The target is a DUF6894 family protein from an unclassified Methylobacterium, possibly just one domain of it. The site spans several strands and their adjoining loops, and the binder is a nanobody that meets it with both CDR loops and framework.

Target sequence: MRYFFDVHAGSLSDWDDVGIFVKDLDDAVSHATYMLAVVLGDIDRLGGDRHAVIMIRDSSGIPIATVKGHGREEPRVIFSLRR

Starting nanobody: QVQLVESGGGLVQAGGSLRLSCAASGNIFSNYLMGWYRQTPGSQRELVATISSTGGNFAGNTNYVDSVKGRFTISGDNAKNTVYLQMSSLKPEDTAVYYCNLQSYDSDLYEVYVYWGQGTQVTVSS

Here is the predicted structure of the unmutated complex.
Amino acid sequence: MRYFFDVHAGSLSDWDDVGIFVKDLDDAVSHATYMLAVVLGDIDRLGGDRHAVIMIRDSSGIPIATVKGHGREEPRVIFSLRR
Amino acid sequence: QVQLVESGGGLVQAGGSLRLSCAASGNIFSNYLMGWYRQTPGSQRELVATISSTGGNFAGNTNYVDSVKGRFTISGDNAKNTVYLQMSSLKPEDTAVYYCNLQSYDSDLYEVYVYWGQGTQVTVSS
């Protein structure tokens, strides 16, 4: 299935208009978690504040989950309760 | 708190045109994505077009579903916090409720807020 991964770090936003084919939502969350680790690592190298948010949108472009990173804590995954 | 108000829907013959408007009121942040989605009964809501704003300016970065490319154009007016969907060469399969969406990134709190409008009906008769 295709999912879209919007990246927000500091004052910057990257809105994904291409998307990535992954197996399911669990794989989309894993991919977003990987993206988050890369983004936080880049922020760390530049001396910035280790905060970032990845929005996951489904194949219809609907926002369905966020993966949030703060400092060195484990990422938080927050699912939308949309029905 | 943000409210989205859609307007411009209606009944039109195939081959005709409509212009949808979505006005956002309230406090929106400088980095946001606005767009149009549509839904027919018994189906999930699907993306039609999006436009992004970074630093309070629409950068012209637009995205469309393949079925509307070349027929629909999304645009924005930052001064009015409004986006438009110009729909041309309308087909019966474009008949749906059209919803405005706003995703707004708060860089102070590291939050993305998602808002939906109430929808405007577009009906394309053959």
């Amino acid at each position: 299935m295709r999912y879209f991964f919007d990246v927000h770090a500091g004052s910057l936003s990257d809105w994904d208009d291409v998307g990535i084919f992954v197996k399911d939502l669990d794989d989309a969350v894993s991919h977003a978690t990987y993206m988050l680790a890369v983004v936080l690592g880049d922020i760390d190298r530049l001396g910035g504040d280790r905060h970032a948010v990845i929005m996951i949108r489904d194949s219809s472009g609907i926002p369905i989950a966020t993966v949030k990173g703060h400092g060195r804590e484990e990422p938080r995954v927050i699912f939308s309760l949309r029905r | 708190q943000v409210q989205l108000v859609e307007s411009g829907g209606g009944l039109v013959q195939a081959g005709g045109s409509l212009r949808l408007s979505c006005a956002a009121s309230g406090n929106i942040f400088s980095n946001y994505l606005m767009g149009w989605y549509r839904q027919t009964p018994g189906s999930q809501r699907e993306l039609v077009a999006t436009i992004s704003s970074t630093g309070g300016n629409f950068a012209g970065n637009t995205n469309y579903v393949d079925s509307v490319k070349g027929r629909f154009t999304i645009s924005g007016d930052n001064a009015k916090n409004t986006v438009y969907l110009q729909m041309s060469s309308l087909k019966p399969e474009d008949t749906a409720v059209y919803y405005c969406n706003l995703q707004s990134y708060d860089s102070d709190l590291y939050e993305v807020y998602v808002y939906w409008g109430q929808g405007t009906q577009v009906t394309v008769s053959s």

Residues are numbered sequentially along each chain, not by an antibody scheme. At the start, CDR1 lies against target Ser11, Ser13 and Trp15, and CDR2 also touches Trp15. CDR3 reaches target residues including His8, His51, Met55 and Lys68, while the framework covers the target loop from Ser60 to Ile62.

However believable, all structures and binding effects here are computed, not measured. Each trial mutates the running best, initially the starting nanobody, and is compared with it.

## Trial 1: S52F and Y110H

What do S52F and Y110H do, given that Ser52 rests on target Trp15 and Tyr110 on target His51?

Predicted affinity decreases sharply, and both are dropped. The new residues keep those partners, and Phe52 also reaches target Asp17. Elsewhere, binder Asn31 loses its hydrogen bond to target Ser13, and framework contacts with target Asp17 and Gly61 disappear. The bulky phenylalanine may shift the binder, though either mutation could be responsible.

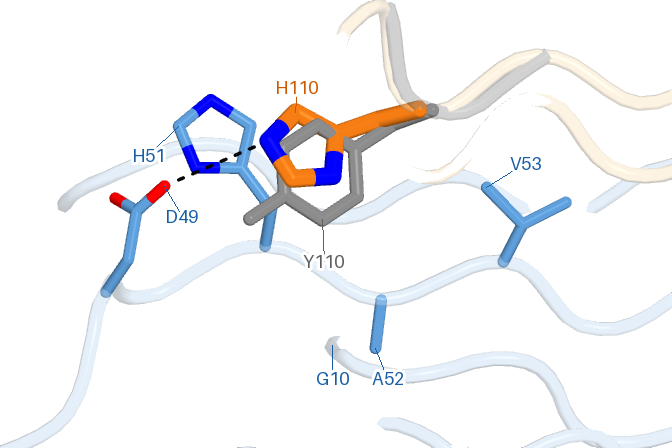
Y110H near target Asp49, His51 and Val53, with the old side chain gray, the new one orange and target residues blue. Each close-up shows one of several predicted models, with close polar atoms joined by dashes; the description keeps to bonds found in a majority of the models.

## Trial 2: S53R and Y105E

Binder Ser53 has no steady partner, while Tyr105 lies against target His8 and hydrogen-bonds to the Gly10 backbone. How do S53R and Y105E fare?

The calculation strongly disfavors the pair, which is discarded. The variant cannot be placed reliably, so its contacts are unknown. Trading an aromatic ring for a charge may be costly, but the arginine's effect cannot be separated.

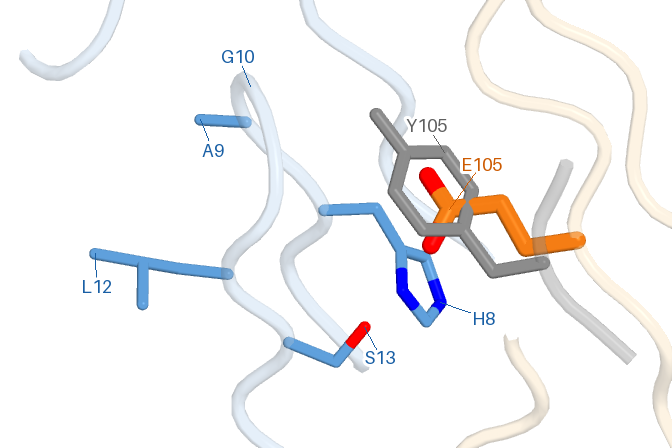
Y105E laid onto the earlier design's pose, beside target His8, Gly10 and Ser13.

## Trial 3: N31P

What follows from N31P in CDR1, where Asn31 hydrogen-bonds to target Ser13 and the backbone of Ser11?

The variant is expected to be a weaker binder, so asparagine stays. Pro31 still touches Ser13 but makes neither bond, and binder Leu47 no longer rests against target Gly61. Proline's lack of a hydrogen-bond donor is a likely cause.

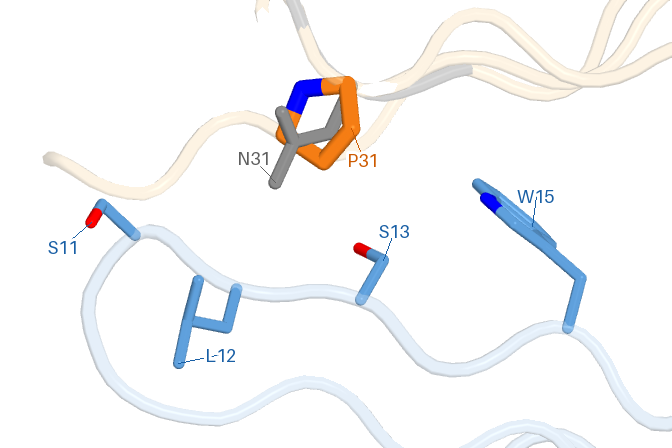
N31P beside target Ser11, Ser13 and Trp15.

## Trial 4: Y110R

Tyr110 in CDR3 leans on target His51. What happens when Y110R puts a positive charge there?

The modelled interaction gets weaker, and the mutation is not kept. Arg110 retains the His51 contact, forms a salt bridge with target Asp49 and hydrogen-bonds to target His70. However, binder Asn31 and Tyr105 lose their bonds to target Ser13 and Gly10, respectively. Accommodating the long side chain may cost more elsewhere than it gains locally.

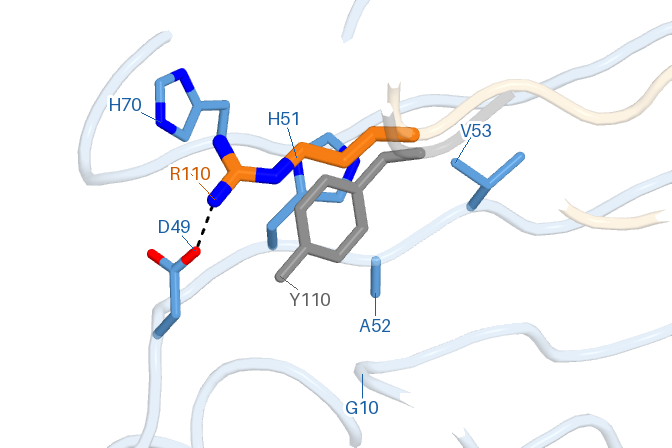
Y110R among target Asp49, His51 and His70.

## Trial 5: Q103L and Y110H

How does CDR3 respond to Q103L with Y110H, where Gln103 touches target Trp15 and Pro63, and Tyr110 touches target His51?

The combination is predicted to diminish binding greatly, leaving the starting design as the running best. No trustworthy arrangement emerges, so contacts cannot explain the result. Y110H also appears in trial 1, but neither trial isolates it.

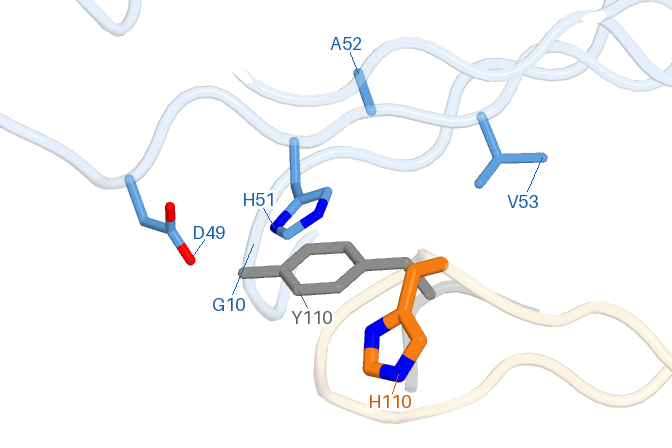
Y110H superimposed on the earlier design's pose, near target Asp49, His51 and Val53.

## Trial 6: Q103E and S107P

Binder Gln103 sits against target Trp15 and Pro63, while Ser107 only grazes target Gly10 and Ser11. What comes of Q103E with S107P?

Predicted affinity increases, and both mutations enter the running best. Glu103 hydrogen-bonds to target His8 and touches Trp15, Met55 and Asp6, despite sharing the aspartate's charge. Binder Tyr105 gains packing against target Gly10, as does Val112 against target Val53, while binder Leu47 loses its packing on target Gly61. Pro107 makes little contact but may stiffen the loop. Either mutation, or both, could account for the gain.

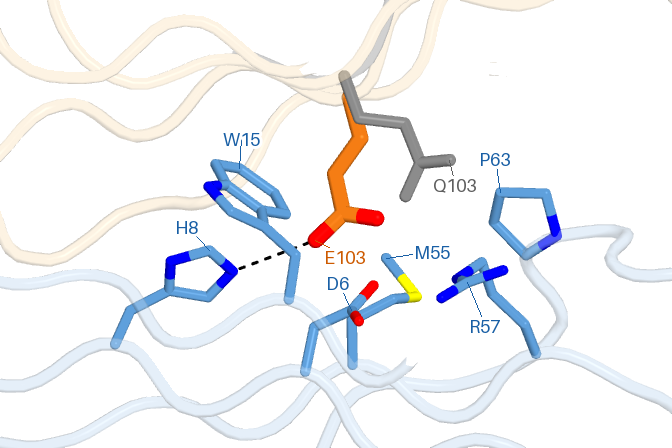
Q103E among target Asp6, His8, Trp15, Met55 and Arg57.

## Trial 7: N31I and Y105F

What if N31I and Y105F remove the polar groups from Asn31, which bonds to target Ser11 and Ser13, and Tyr105, which bonds to target Gly10 and touches His8?

The modelled interaction gets much weaker, and neither is retained. Ile31 merely touches Ser11, while Phe105 lies against target His8 and Val53. The hydrogen bonds at both positions vanish, probably outweighing new ones elsewhere, such as that from binder Tyr110 to the target Gly10 backbone.

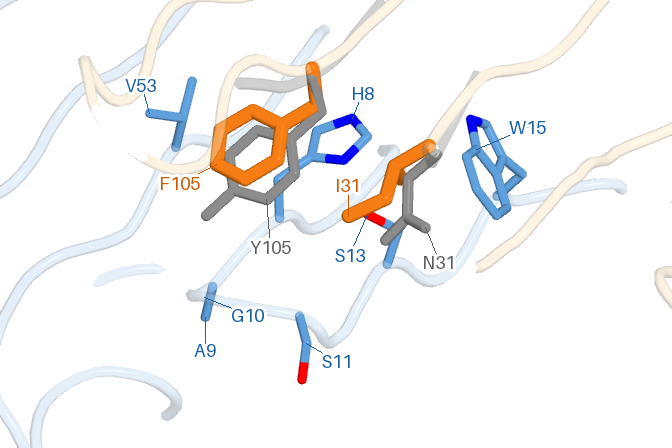
Y105F and N31I with target His8, Gly10, Ser11, Ser13 and Val53.

## Trial 8: S52D and Y105N

Binder Ser52 contacts target Trp15, and Tyr105 covers target His8 and Gly10. What is the effect of S52D with Y105N?

The pair is disfavored by the calculation and set aside. Asp52 still touches Trp15. Asn105 keeps the His8 contact and Gly10 backbone bond, and bonds to target Ser13 as binder Asn31 stops doing so. Polar contacts may not substitute for the ring, although the added charge at binder position 52 could also matter.

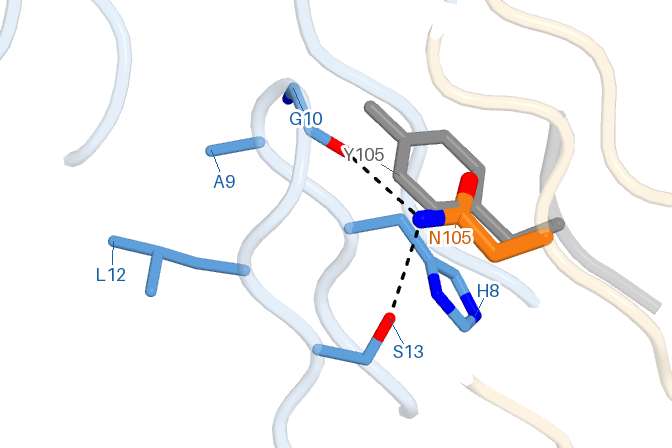
Y105N beside target His8, Gly10 and Ser13.

## Trial 9: N31D

N31D keeps the shape of Asn31, the hydrogen-bonding partner of target Ser11 and Ser13, but adds a charge. Does that matter?

Predicted affinity decreases, so the running best stands. Asp31 holds Ser13 but loses the Ser11 backbone bond, plausibly because a carboxylate cannot donate a hydrogen bond. Bonds from binder Glu103 to target His8 and from binder Tyr110 to target Asp49 also disappear.

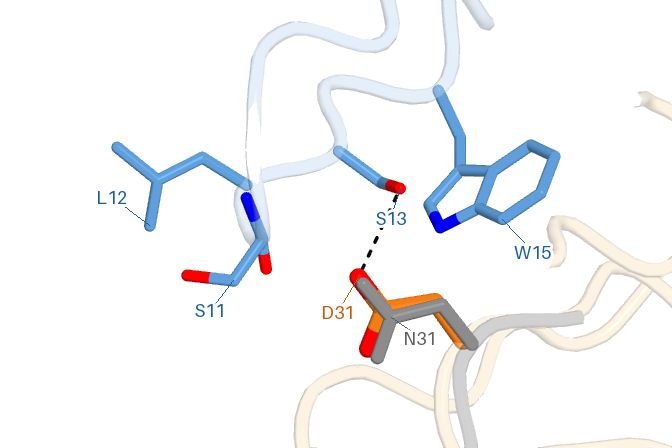
N31D next to target Ser11, Leu12 and Ser13.

## Trial 10: S52R and S53N

In CDR2, Ser52 rests on target Trp15 and Ser53 just brushes it. What do S52R and S53N change?

Predicted affinity stays about the same, and the pair is not adopted. Arg52 lies against Trp15, bonds to its backbone and forms a salt bridge with target Asp17, while Asn53 remains peripheral. The cost of desolvating and immobilizing arginine may cancel these additions.

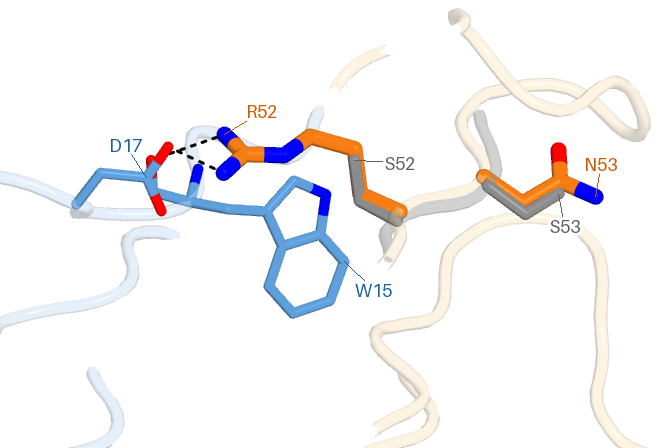
S52R and S53N beside target Trp15 and Asp17.

## Trial 11: N101Q and Y105S

What about N101Q with Y105S, where Asn101 scarcely reaches target Pro63 and Tyr105 engages target His8 and Gly10?

This variant is expected to be a much weaker binder and is discarded. Gln101 now sits against Pro63, but Ser105 keeps only His8, and binder Asn31 and Ser52 lose target Ser13 and Trp15, respectively. A short serine probably cannot span the space that tyrosine fills, though the glutamine may contribute too.

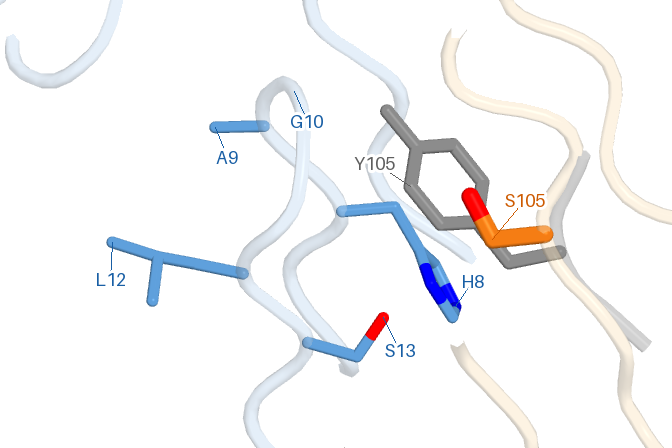
Y105S near target His8, Gly10 and Ser13.

## Trial 12: Y110T

In the running best, Tyr110 touches target His51 and hydrogen-bonds to target Asp49. How does the smaller side chain of Y110T fare?

The mutation is predicted to boost binding and joins the running best. Thr110 gives up the Asp49 bond but nestles against target His51, Ala52 and Val53. Binder Tyr105 also reaches Val53, and binder Leu109 gains a backbone hydrogen bond to target Lys68. A compact, branched residue seems to let CDR3 settle against this strand.

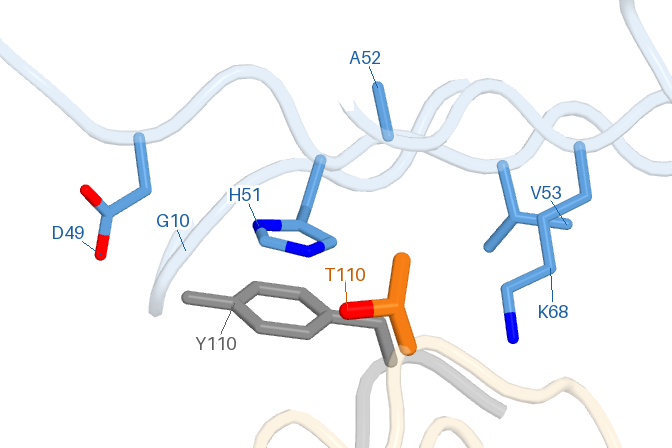
Y110T with target Asp49, His51, Ala52, Val53 and Lys68.

## Trial 13: E111D and V114T

Binder Glu111 forms salt bridges with target Lys68 and Arg76, and Val114 rests on target Pro63. What results from E111D with V114T?

Predicted affinity decreases steeply, and neither mutation is kept. Asp111 holds Lys68 but not Arg76, probably because it is shorter. Thr114 stays on Pro63, while binder Glu103 trades target His8, Trp15 and Met55 for Pro63. Either the reduced reach or the added polarity could underlie this rearrangement.

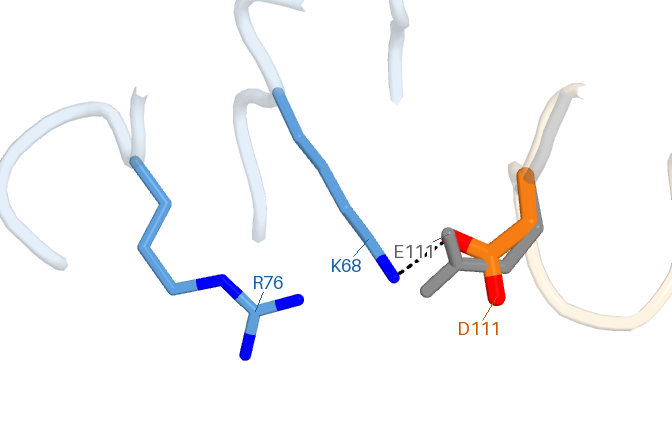
E111D with target Lys68 and Arg76.

## Trial 14: N31H and S53N

How do N31H and S53N compare with Asn31, which bonds to target Ser11 and Ser13, and Ser53, which skims target Trp15?

The modelled interaction gets weaker, so both are dropped. His31 keeps the Ser11 backbone bond and touches both serines, but no longer bonds to Ser13. Asn53 has no stable partner. The missing bond is a plausible cause, although N31H is not tested alone.

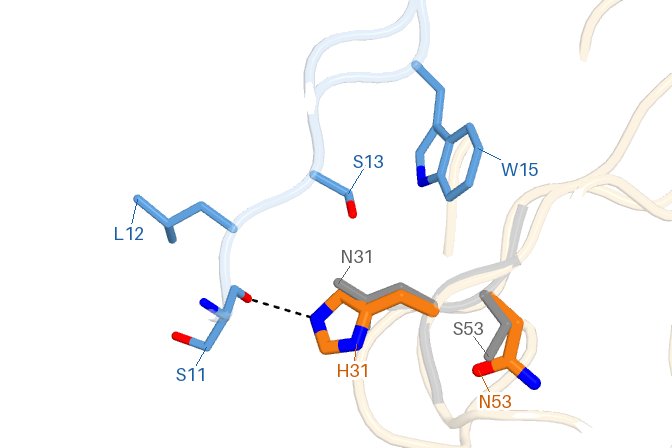
N31H and S53N near target Ser11, Ser13 and Trp15.

## Trial 15: T110S

Binder Thr110 lies against target His51, Ala52 and Val53. What happens when T110S removes its methyl group?

The calculation disfavors serine, and threonine stays. Ser110 touches only His51. This suggests that threonine's advantage comes from the packing its methyl group provides, beyond simply being smaller than tyrosine.

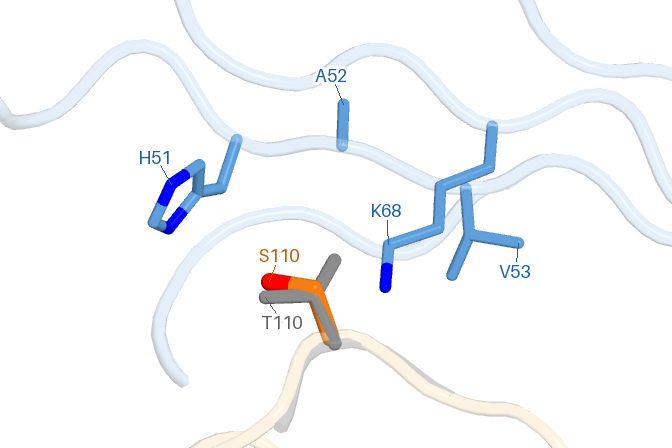
T110S beside target His51, Ala52 and Val53.

## Trial 16: L109F

What does L109F do in CDR3, where Leu109 makes a backbone hydrogen bond to target Lys68?

It is predicted to diminish binding severely, and leucine is retained. The variant has no dependable placement, so the contacts offer no explanation. A rigid aromatic ring might crowd the interface or alter the loop's shape.

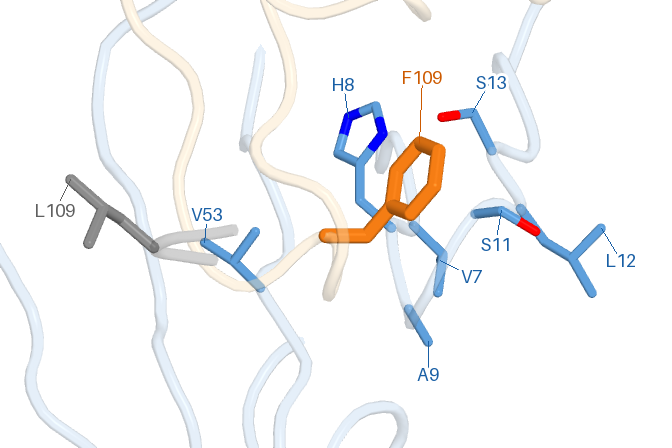
L109F overlaid on the earlier design's pose, near target His8, Ala9, Ser11 and Val53.

## The overall best

Which design comes out ahead? It carries Q103E, S107P and Y110T, and is expected to be a stronger binder than the starting nanobody, with a confidently predicted interface.

Final sequence: QVQLVESGGGLVQAGGSLRLSCAASGNIFSNYLMGWYRQTPGSQRELVATISSTGGNFAGNTNYVDSVKGRFTISGDNAKNTVYLQMSSLKPEDTAVYYCNLESYDPDLTEVYVYWGQGTQVTVSS

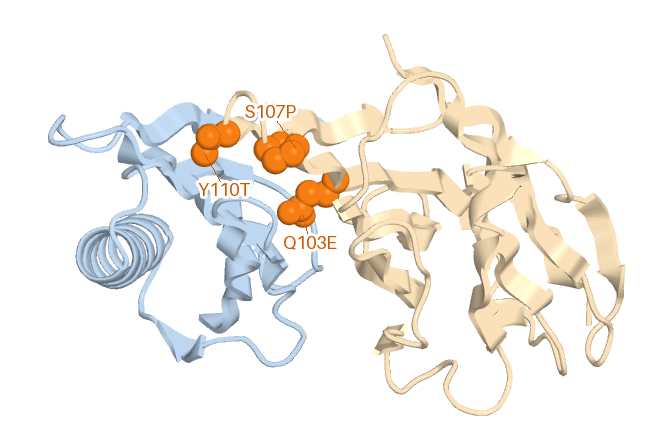
The whole final complex, with the target pale blue, the binder pale orange and the side chains changed by Q103E, S107P and Y110T as orange spheres.

What does this target want from a binder? The predictions favor a CDR3 fitted closely to its strands. The clearest gain is compact, branched Thr110 against target His51, Ala52 and Val53. Binder Glu103, introduced together with Pro107, bonds to target His8, touches Trp15 and Met55, and in the final model forms a salt bridge with Arg57. Binder position 105 appears to suit tyrosine's ring and hydroxyl, and position 111 an acid long enough to reach target Lys68 and Arg76, though both are tested only in paired mutations.

Outside CDR3, the predictions favor Asn31, whose amide can serve both target Ser11 and Ser13. Small Ser52 suffices against target Trp15. Framework Tyr37, Leu47 and Trp116 hold the target loop from Ser60 to Ile62, but are never varied.

The calculation argues against phenylalanine at binder position 109, arginine or serine at 110, and replacements that sacrifice hydrogen bonds at 31 or 105. An extra salt bridge does not by itself raise predicted affinity, particularly when existing hydrogen bonds are lost along the way.